# Swaps in an antibody Fv against a gammaproteobacterial cold shock domain-containing protein

The target was a cold shock domain-containing protein from Gammaproteobacteria.

Target sequence: MSKSPKGRSGQSPKRKPAAKPANRPAPVNSAKETGIVKWFNVKKGFGFITRDAGDDIFVHYRNIEGNGRRAIAEGDRVQFVVIDGDKGLQADEVETI

Starting Fv, numbered sequentially along each chain: VH: QVQLQQSGPGLVKPSGTLSLTCAVSGASVSDGYSLSWVRQSPGRGLEWIGGIFLDGYINYSPSLKSRVTMSVDQPKNQFSLHLTSVTAADTAVYYCARVGSKLDYWGQGTLVTVSS VL: DIQLTQSPSSLSVSVGDRVTITCRASQALILGVAWYQQKPGKAPKLLLYATKRLGSGVPSRFSGSGSGTDFTLTISSLQPEDFATYYCQHDGVASFFGGGTKVEIK

Computed backbone of the complex, before any changes:
């Protein structure tokens, strides 16, 4: 089981909403995928989103949409489109919902 | 819309402090987009000085780190550069920039000459 | 620290030529590079970000590729307005520039 120690009972209280208030999400676009931010390293400028299908997708800091705050954090619910990046698939137009 | 307007003195004495300000209109300096300073010496290429990234993480070029400070003035919607102990080697055109997703915004450039 | 080496340092080319500019990093770049165009007396203009994504309003004749340490900017058919100097930049939070490539039209 590649379930990190956060299975259902392992869903850690460590999940944190984005610094952008979770209460002011972008409008949901039904043409986009959704997922949950797995981690994002501000100093490195990248992270990963766990797609609702369960696999992870790379997110470049430049691909995060800004509406007053561009940082995302573990546990944020996001929407995005999938693009072919230079090393495989990555998320683009990423924003919290 | 988004526009960056630079201000600050174009002449600085050796050993003094270079101080530049970038005023932003059409966007907030606190909206999460990265803010940076870049310079270009005569006859040379672009040199990144430092940036304020994401939610306030600041990083400076290692070669300038001991002499450089960047800051944000949110009430005035401005961000600034201070470079201390300047020499003739710091003579350059200085640019401020706001890094977007698909479009960067740049100031008009300020030639700063270090001369007695 | 990361160093970016562009080659060539300059080119003399004709309208319609395919132009290729390379950028090599001293270490692998997970975030890839951005590419900028600069004309004399002007601020740089973003062409490409995240290695291959076109900037806003940038014509499709510009393309980017590469990964790891080796990155390329291509202009598929050079136009007169493409005379400029081109810079790669680490598209990360340590945003070093390459040395530039001057493209002159013959």
């Amino acid at each position: 089981m590649s379930k990190s120690p956060k299975g259902r009972s392992g869903q850690s209280p460590k999940r944190k909403p984005a610094a952008k208030p979770a209460n002011r999400p972008a409008p949901v676009n039904s043409a986009k995928e959704t997922g949950i931010v797995k981690w994002f390293n501000v100093k490195k400028g990248f992270g990963f989103i766990t797609r609702d299908a369960g696999d992870d997708i790379f997110v470049h800091y430049r691909n995060i949409e800004g509406n007053g705050r561009r940082a995302i954090a573990e546990g944020d619910r996001v929407q995005f489109v999938v693009i072919d990046g230079d090393k495989g698939l990555q998320a683009d137009e990423v924003e919290t919902i | 819309q988004v526009q960056l307007q630079q201000s600050g003195p174009g002449l600085v004495k050796p050993s003094g402090t270079l101080s530049l300000t970038c005023a932003v209109s059409g966007a907030s300096v606190s909206d999460g987009y990265s803010l940076s300073w870049v310079r270009q010496s005569p006859g040379r290429g672009l040199e990144w000085i430092g940036g304020i990234f994401l939610d306030g993480y600041i990083n400076y070029s290692p070669s300038l780190k001991s002499r450089v400070t960047m800051s944000v003035d949110q009430p005035k919607n401005q961000f600034s550069l201070h470079l201390t102990s300047v020499t003739a080697a710091d003579t350059a055109v200085y640019y401020c920039a706001r890094v977007g997703s698909k479009l960067d915004y740049w100031g008009q450039g300020t030639l700063v000459t270090v001369s007695s | 620290d990361i160093q970016l080496t562009q080659s060539p340092s300059s080119l003399s080319v004709s309208v319609g030529d395919r132009v290729t500019i390379t950028c090599r990093a001293s270490q692998a770049l997970i975030l890839g590079v951005a590419w900028y165009q600069q004309k004399p007396g002007k601020a740089p203009k973003l062409l490409l970000y995240a290695t291959k994504r076109l900037g806003s309003g940038v014509p499709s004749r510009f393309s980017g590729s590469g990964s790891g340490t080796d990155f390329t900017l291509t202009i598929s058919s050079l136009q007169p307005e493409d005379f400029a100097t081109y810079y790669c930049q680490h598209d990360g939070v340590a945003s070093f520039f390459g040395g530039g490539t001057k493209v002159e039209i013959k």

Every structure and outcome here was computed, and nothing was measured in a lab.

## Variant 1

Heavy-chain Y57P + light-chain G32R replaced a tyrosine lying against target V42 and K43 and a glycine that grazed target D86. The pair was predicted to diminish binding sharply. No reliable pose emerged, so neither swap could be singled out, and the starting design remained the template.

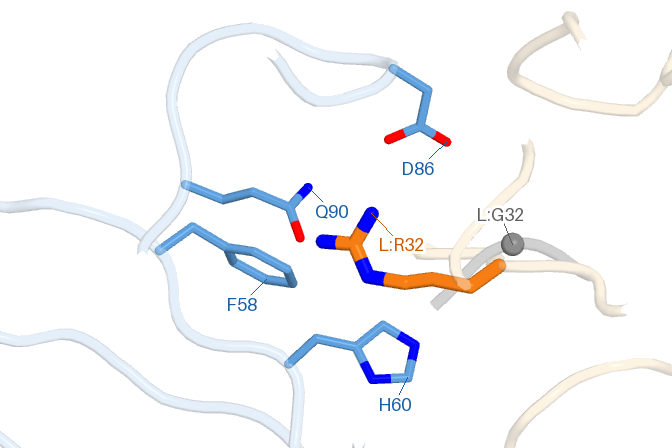
Light-chain G32R overlaid on the earlier pose near target F58, H60, D86 and Q90, with the old side chain gray, the new one orange and target residues blue. Here and below, any dashes link polar atoms that lie close in one sampled model; the text follows the consensus of the predictions, so the two can differ.

## Variant 2

In heavy-chain S34N + Y57F + light-chain G92D, the tyrosine had rested on target V42 and K43, while the serine and glycine only brushed target Y61. Predicted binding fell steeply, again without a trustworthy pose. Larger side chains may have crowded Y61, but that was only a guess.

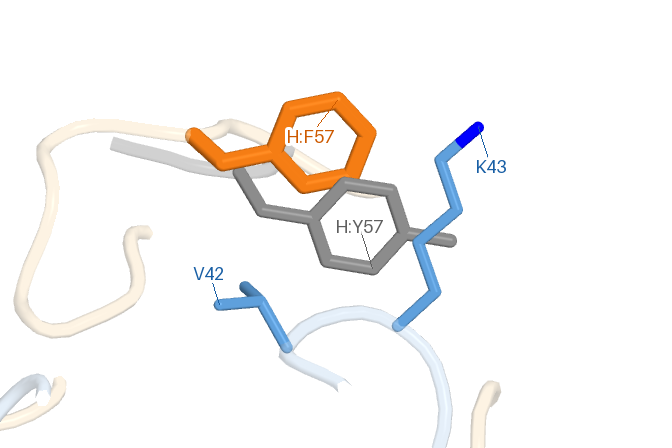
Heavy-chain Y57F overlaid on the earlier pose, with target V42 and K43.

## Variant 3

Heavy-chain Y33N changed a CDR-H1 tyrosine that packed against target G66 and R70. It was predicted to boost binding and became the template. The asparagine hydrogen-bonded to R70 and the backbone of target G68, and the pose shifted, bringing heavy-chain F53 onto target K43, G45 and Y61. A small amide probably suited this glycine-rich loop's exposed backbone better than a bulky ring.

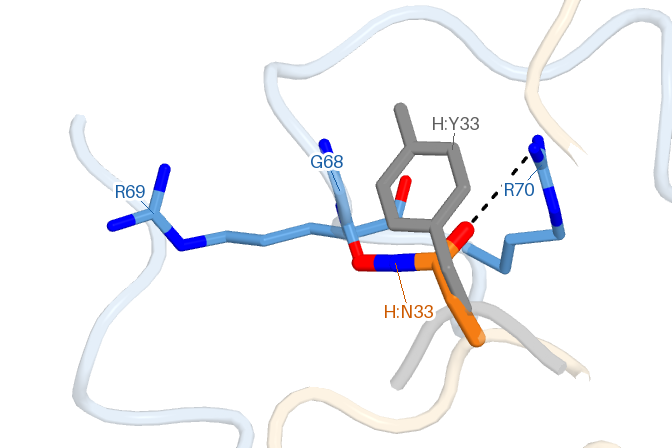
Heavy-chain Y33N by target G68, R69 and R70, with the old binder overlaid on the new pose.

## Variant 4

Heavy-chain L103S altered a CDR-H3 leucine with no consistent target contact. The swap was predicted to diminish binding and was dropped. The serine made no steady contact either, but the pose moved and heavy-chain V99 lost target Y61 and R62. The leucine may have supported the loop from within.

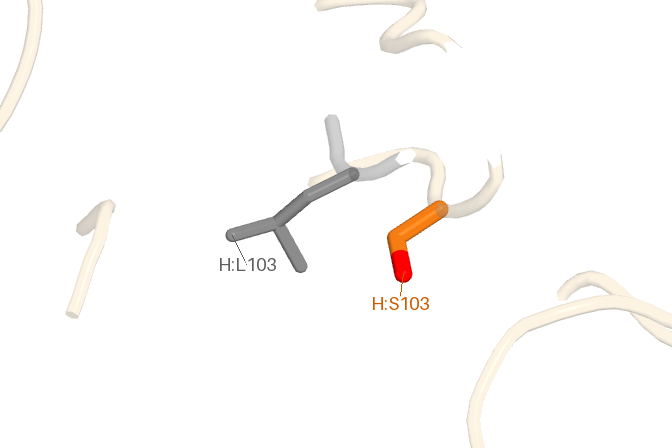
Heavy-chain L103S, with no target residue near enough to draw.

## Variant 5

Next came heavy-chain G56L + light-chain A34S + R53K. The glycine skimmed target P17, the alanine had no stable contact, and the arginine packed on target I83 and formed a salt bridge with target D92. Together they were predicted to diminish binding, so the template stood.

The leucine reached target K20 and V42, the serine grazed R62, and the lysine kept the arginine's contacts while hydrogen-bonding to N63. However, heavy-chain D55 lost target V42 and K43 in a shifted pose, which may have offset those gains.

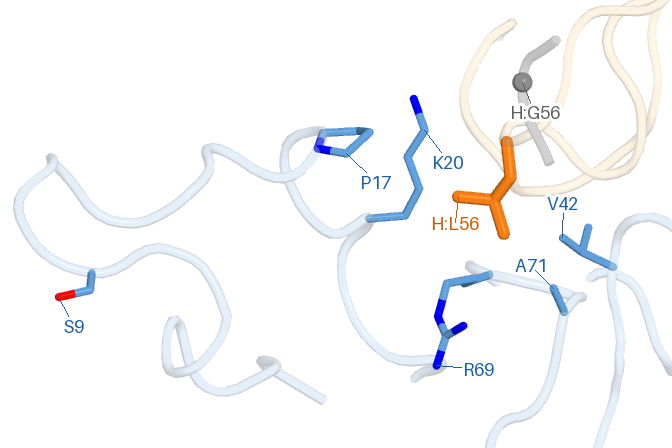
Heavy-chain G56L among target P17, K20, V42, R69 and A71.

## Variant 6

Heavy-chain S30L + S101R + light-chain R53L involved a serine just touching target A19, a serine hydrogen-bonded to the backbone of target R62, and the arginine on target I83 and D92. This set was predicted to boost binding and was carried forward.

Heavy-chain R101 kept the bond to R62 and formed salt bridges with target E65 and D92. Light-chain L53 stayed on I83, a natural hydrophobic partner, while heavy-chain L30 only brushed target R69. The pose also moved, and no one swap could take the credit.

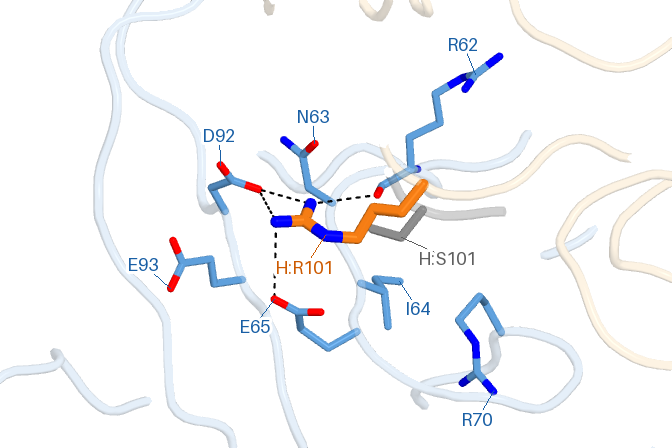
Heavy-chain S101R with target R62, N63, E65 and D92.

## Variant 7

Light-chain L31P replaced a CDR-L1 leucine that packed on target G45, F46, H60 and Y61 and hydrogen-bonded to H60 through its backbone. The model predicted diminished binding, and the leucine stayed. The proline contacted F46, F58 and H60 but lost G45, Y61 and the hydrogen bond. Its shorter reach and lack of a backbone NH probably both mattered.

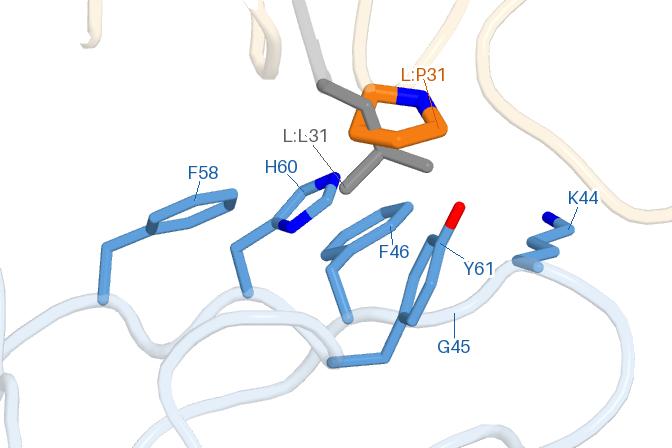
Light-chain L31P against target G45, F46, F58, H60 and Y61.

## Variant 8

Heavy-chain F53L exchanged a CDR-H2 ring that lay on target K43, G45 and Y61, with its backbone bonded to target R69. Binding was predicted to diminish, leaving the template unchanged. The leucine held no steady contact, and neighbouring heavy-chain L54 lost target F40. A flat aromatic face seemed to fit beside Y61 better than a branched side chain.

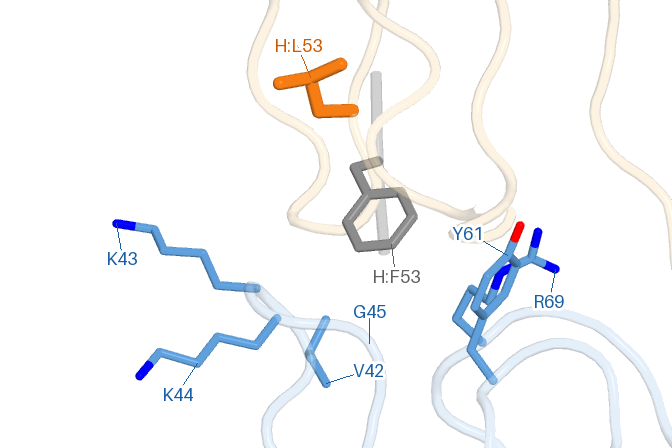
Heavy-chain F53L near target K43, G45, Y61 and R69.

## Variant 9

Light-chain K52E reversed the charge of a lysine resting on target G85 and D86. It was predicted to diminish binding and was set aside. The glutamate kept only G85, and light-chain T51 lost its hydrogen bond to D86. Repulsion from the target's acidic D84 and D86 was the likely cause.

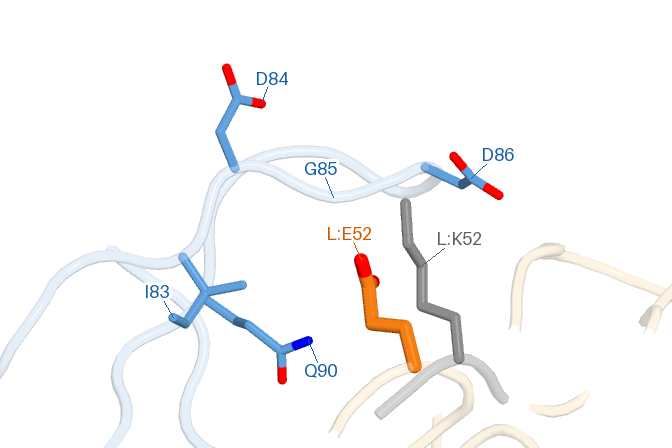
Light-chain K52E beside target D84, G85 and D86.

## Variant 10

Heavy-chain F53L + D104Y + light-chain Y49L took away the ring on target K43, G45 and Y61, an aspartate salt-bridged to target R62, and a tyrosine packed against R62. A large drop in binding was predicted, and the template was kept.

Heavy-chain L53 retained just its backbone bond to target R69, and light-chain L49 still lay on R62, but heavy-chain Y104 hardly reached that arginine. Losing the salt bridge plausibly compounded the cost of F53L alone.

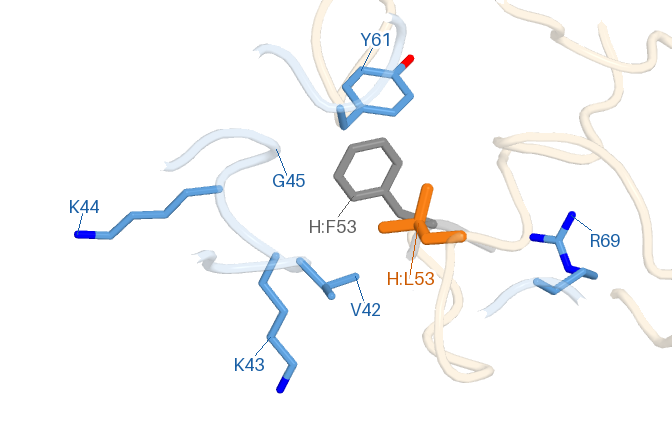
Heavy-chain F53L with target V42, K43, Y61 and R69.

## Variant 11

Heavy-chain G56L returned on its own, where the glycine now lightly touched target P5 and R69. The swap was predicted to diminish binding and was discarded. The leucine packed on target K20, but the pose changed, and heavy-chain N33 and F53 lost target Y61 and K43, respectively. As variant 5 also suggested, this CDR-H2 position may have needed glycine's small size or backbone freedom.

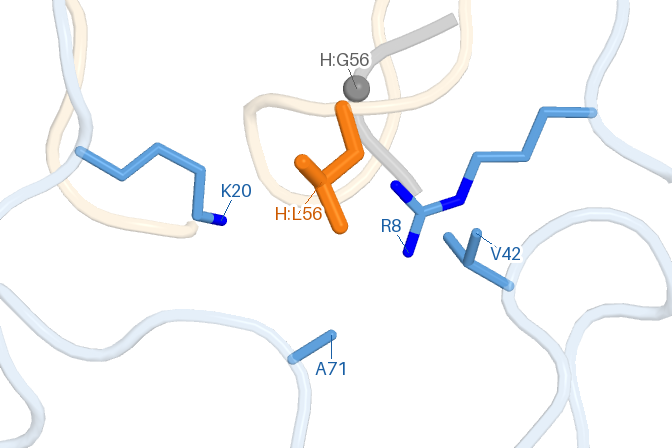
Heavy-chain G56L near target R8, K20, V42 and A71, with the old binder overlaid on the new pose.

## Variant 12

Light-chain L31P + V93P paired the leucine on target G45, F46, H60 and Y61 with a valine at the edge of target K43. Predicted binding was diminished, and neither swap was kept. P93 packed on target K43 and K44, but P31 held only F46 and H60, without the backbone bond. The added packing apparently did not make up for the leucine.

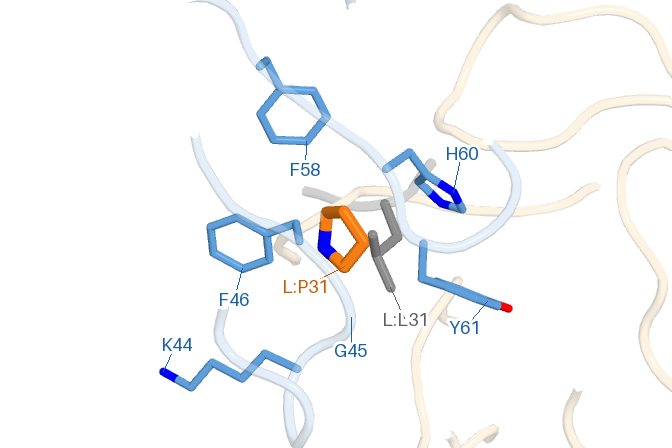
Light-chain L31P with target K44, G45, F46, H60 and Y61.

## Variant 13

In heavy-chain L54F + light-chain D91L + V93P, the leucine had packed on target F40, V42 and Y61. The aspartate had hydrogen-bonded to Y61 and salt-bridged to target R62, and the valine had grazed target K43. The trio was predicted to diminish binding greatly and was dropped. No dependable pose was found. Removing a counter-charge to R62 was one suspect, and crowding by the new ring another.

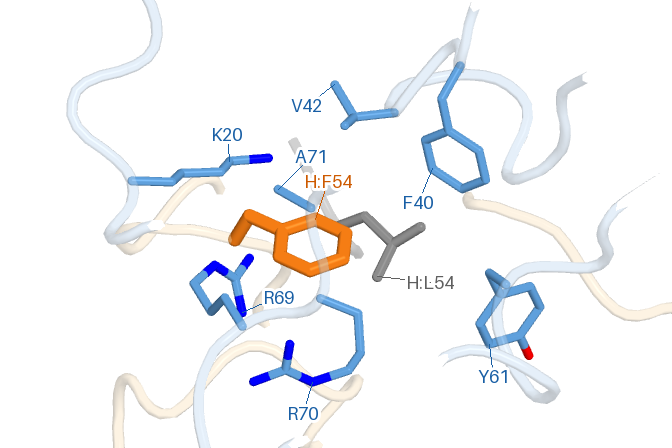
Heavy-chain L54F overlaid on the earlier pose among target F40, V42, Y61 and A71.

## Variant 14

Heavy-chain L30P changed a leucine in only glancing contact with target R69. It was predicted to diminish binding severely, so the leucine remained. The proline touched R69 just as lightly, so local contacts did not explain the result. It may have reshaped CDR-H1, since heavy-chain D31 and N33 lost target N67 and Y61 as the pose shifted.

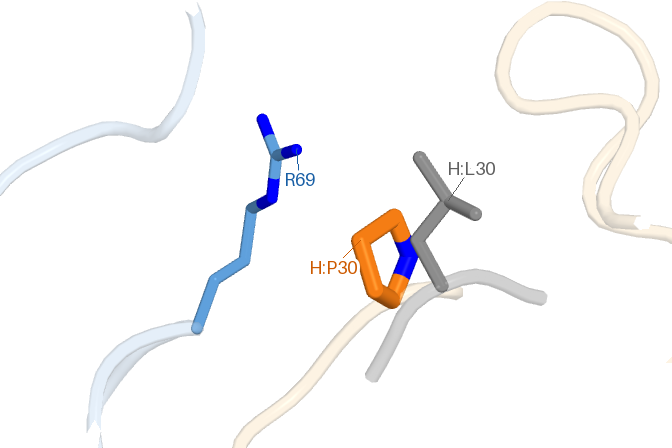
Heavy-chain L30P next to target R69.

## Variant 15

Heavy-chain R101S + light-chain Y49Q removed the arginine that contacted target R62 and salt-bridged to target E65 and D92, along with the tyrosine on R62. The pair was predicted to boost binding and became the template.

The restored serine still bonded to the backbone of R62, and the glutamine still packed against that residue. In the shifted pose, heavy-chain V29, L30 and D31 gained hydrogen bonds to target G68 and R69. This closer loop pairing may have outweighed the lost salt bridges, though neither swap was tested alone.

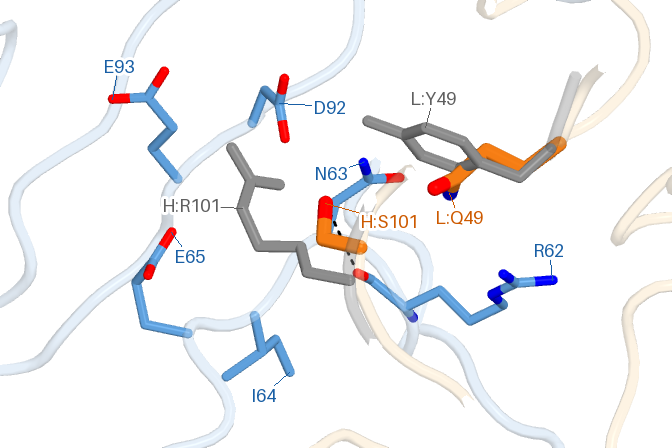
Heavy-chain R101S + light-chain Y49Q around target R62, N63, E65 and D92.

## Variant 16

Heavy-chain L30F + Y57F + G100S altered a leucine on target P21, G68 and R69, the tyrosine on target V42 and K43, and a glycine backbone-bonded to target R62. The prediction was diminished binding, and the template held. F30 lost P21, but the other contacts survived, leaving little to explain the drop.

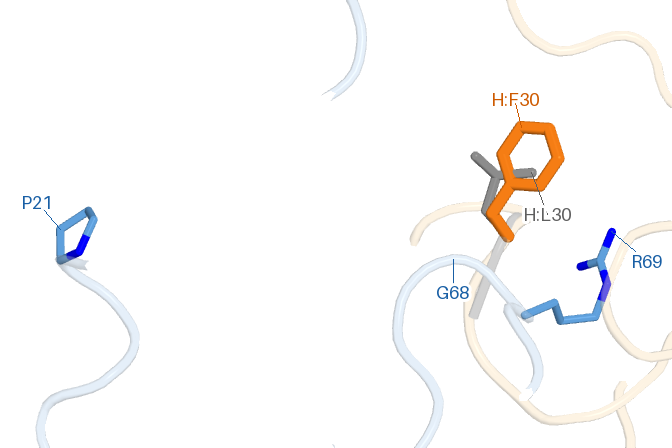
Heavy-chain L30F with target P21, G68 and R69.

## Variant 17

Heavy-chain D104W + light-chain G92A replaced the aspartate paired with target R62 and a glycine whose backbone bonded to target Y61. These swaps were predicted to diminish binding heavily and were not kept. Both new residues merely grazed their former partners, and light-chain L31 lost its bond to target H60. As in variant 10, an aromatic residue seemed a poor substitute for the charge, although other swaps accompanied it both times.

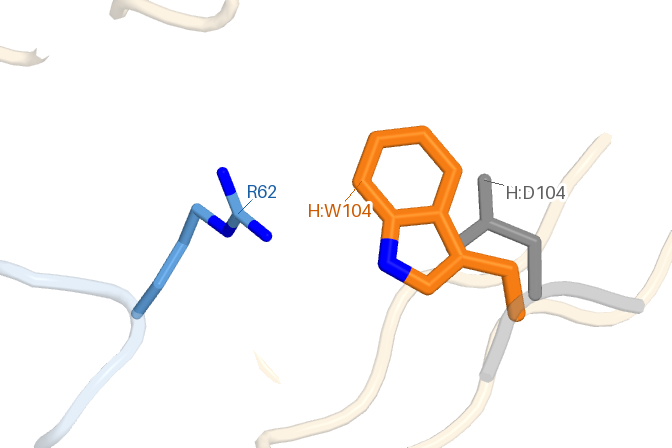
Heavy-chain D104W by target R62, with the old binder overlaid on the new pose.

## What the target wanted

The best design was variant 15, carrying heavy-chain S30L + Y33N + light-chain Y49Q + R53L. It had a confidently modelled interface and was predicted to bind far better than the start.

Final sequence: VH: QVQLQQSGPGLVKPSGTLSLTCAVSGASVLDGNSLSWVRQSPGRGLEWIGGIFLDGYINYSPSLKSRVTMSVDQPKNQFSLHLTSVTAADTAVYYCARVGSKLDYWGQGTLVTVSS VL: DIQLTQSPSSLSVSVGDRVTITCRASQALILGVAWYQQKPGKAPKLLLQATKLLGSGVPSRFSGSGSGTDFTLTISSLQPEDFATYYCQHDGVASFFGGGTKVEIK

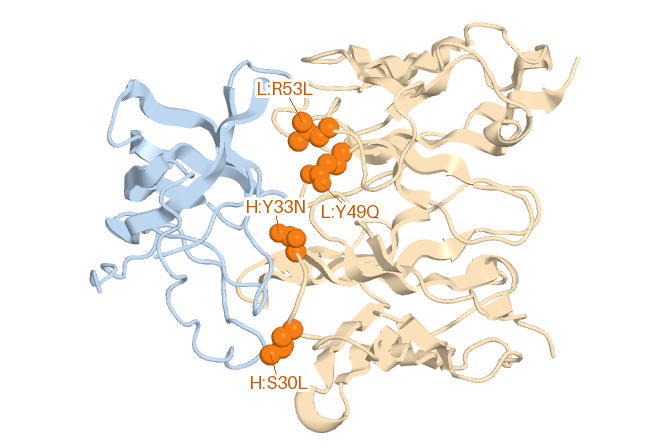
The final complex, with the target pale blue, the binder pale orange and side chains that differ from the start as orange spheres.

The predictions favored acidic partners for target R62, at heavy-chain D104 and light-chain D91, and a positive charge at light-chain K52 facing target D84 and D86. They also favored hydrogen bonds from CDR-H1 to the target backbone between Y61 and R69, with a small amide at heavy-chain N33, which finally bonded to Y61 and I64.

Hydrophobic packing completed the modelled interface. Light-chain I30 and L31 covered target F46, F58 and H60, heavy-chain L54 lay on target F40, and the ring of heavy-chain F53 met target Y61.

The predictions argued against proline at heavy-chain 30 or light-chain 31, leucine at heavy-chain 53 or 56, serine at heavy-chain 103 and glutamate at light-chain 52. Less directly, since those swaps came in groups, they argued against trading either acidic partner of target R62 for an uncharged, bulky side chain.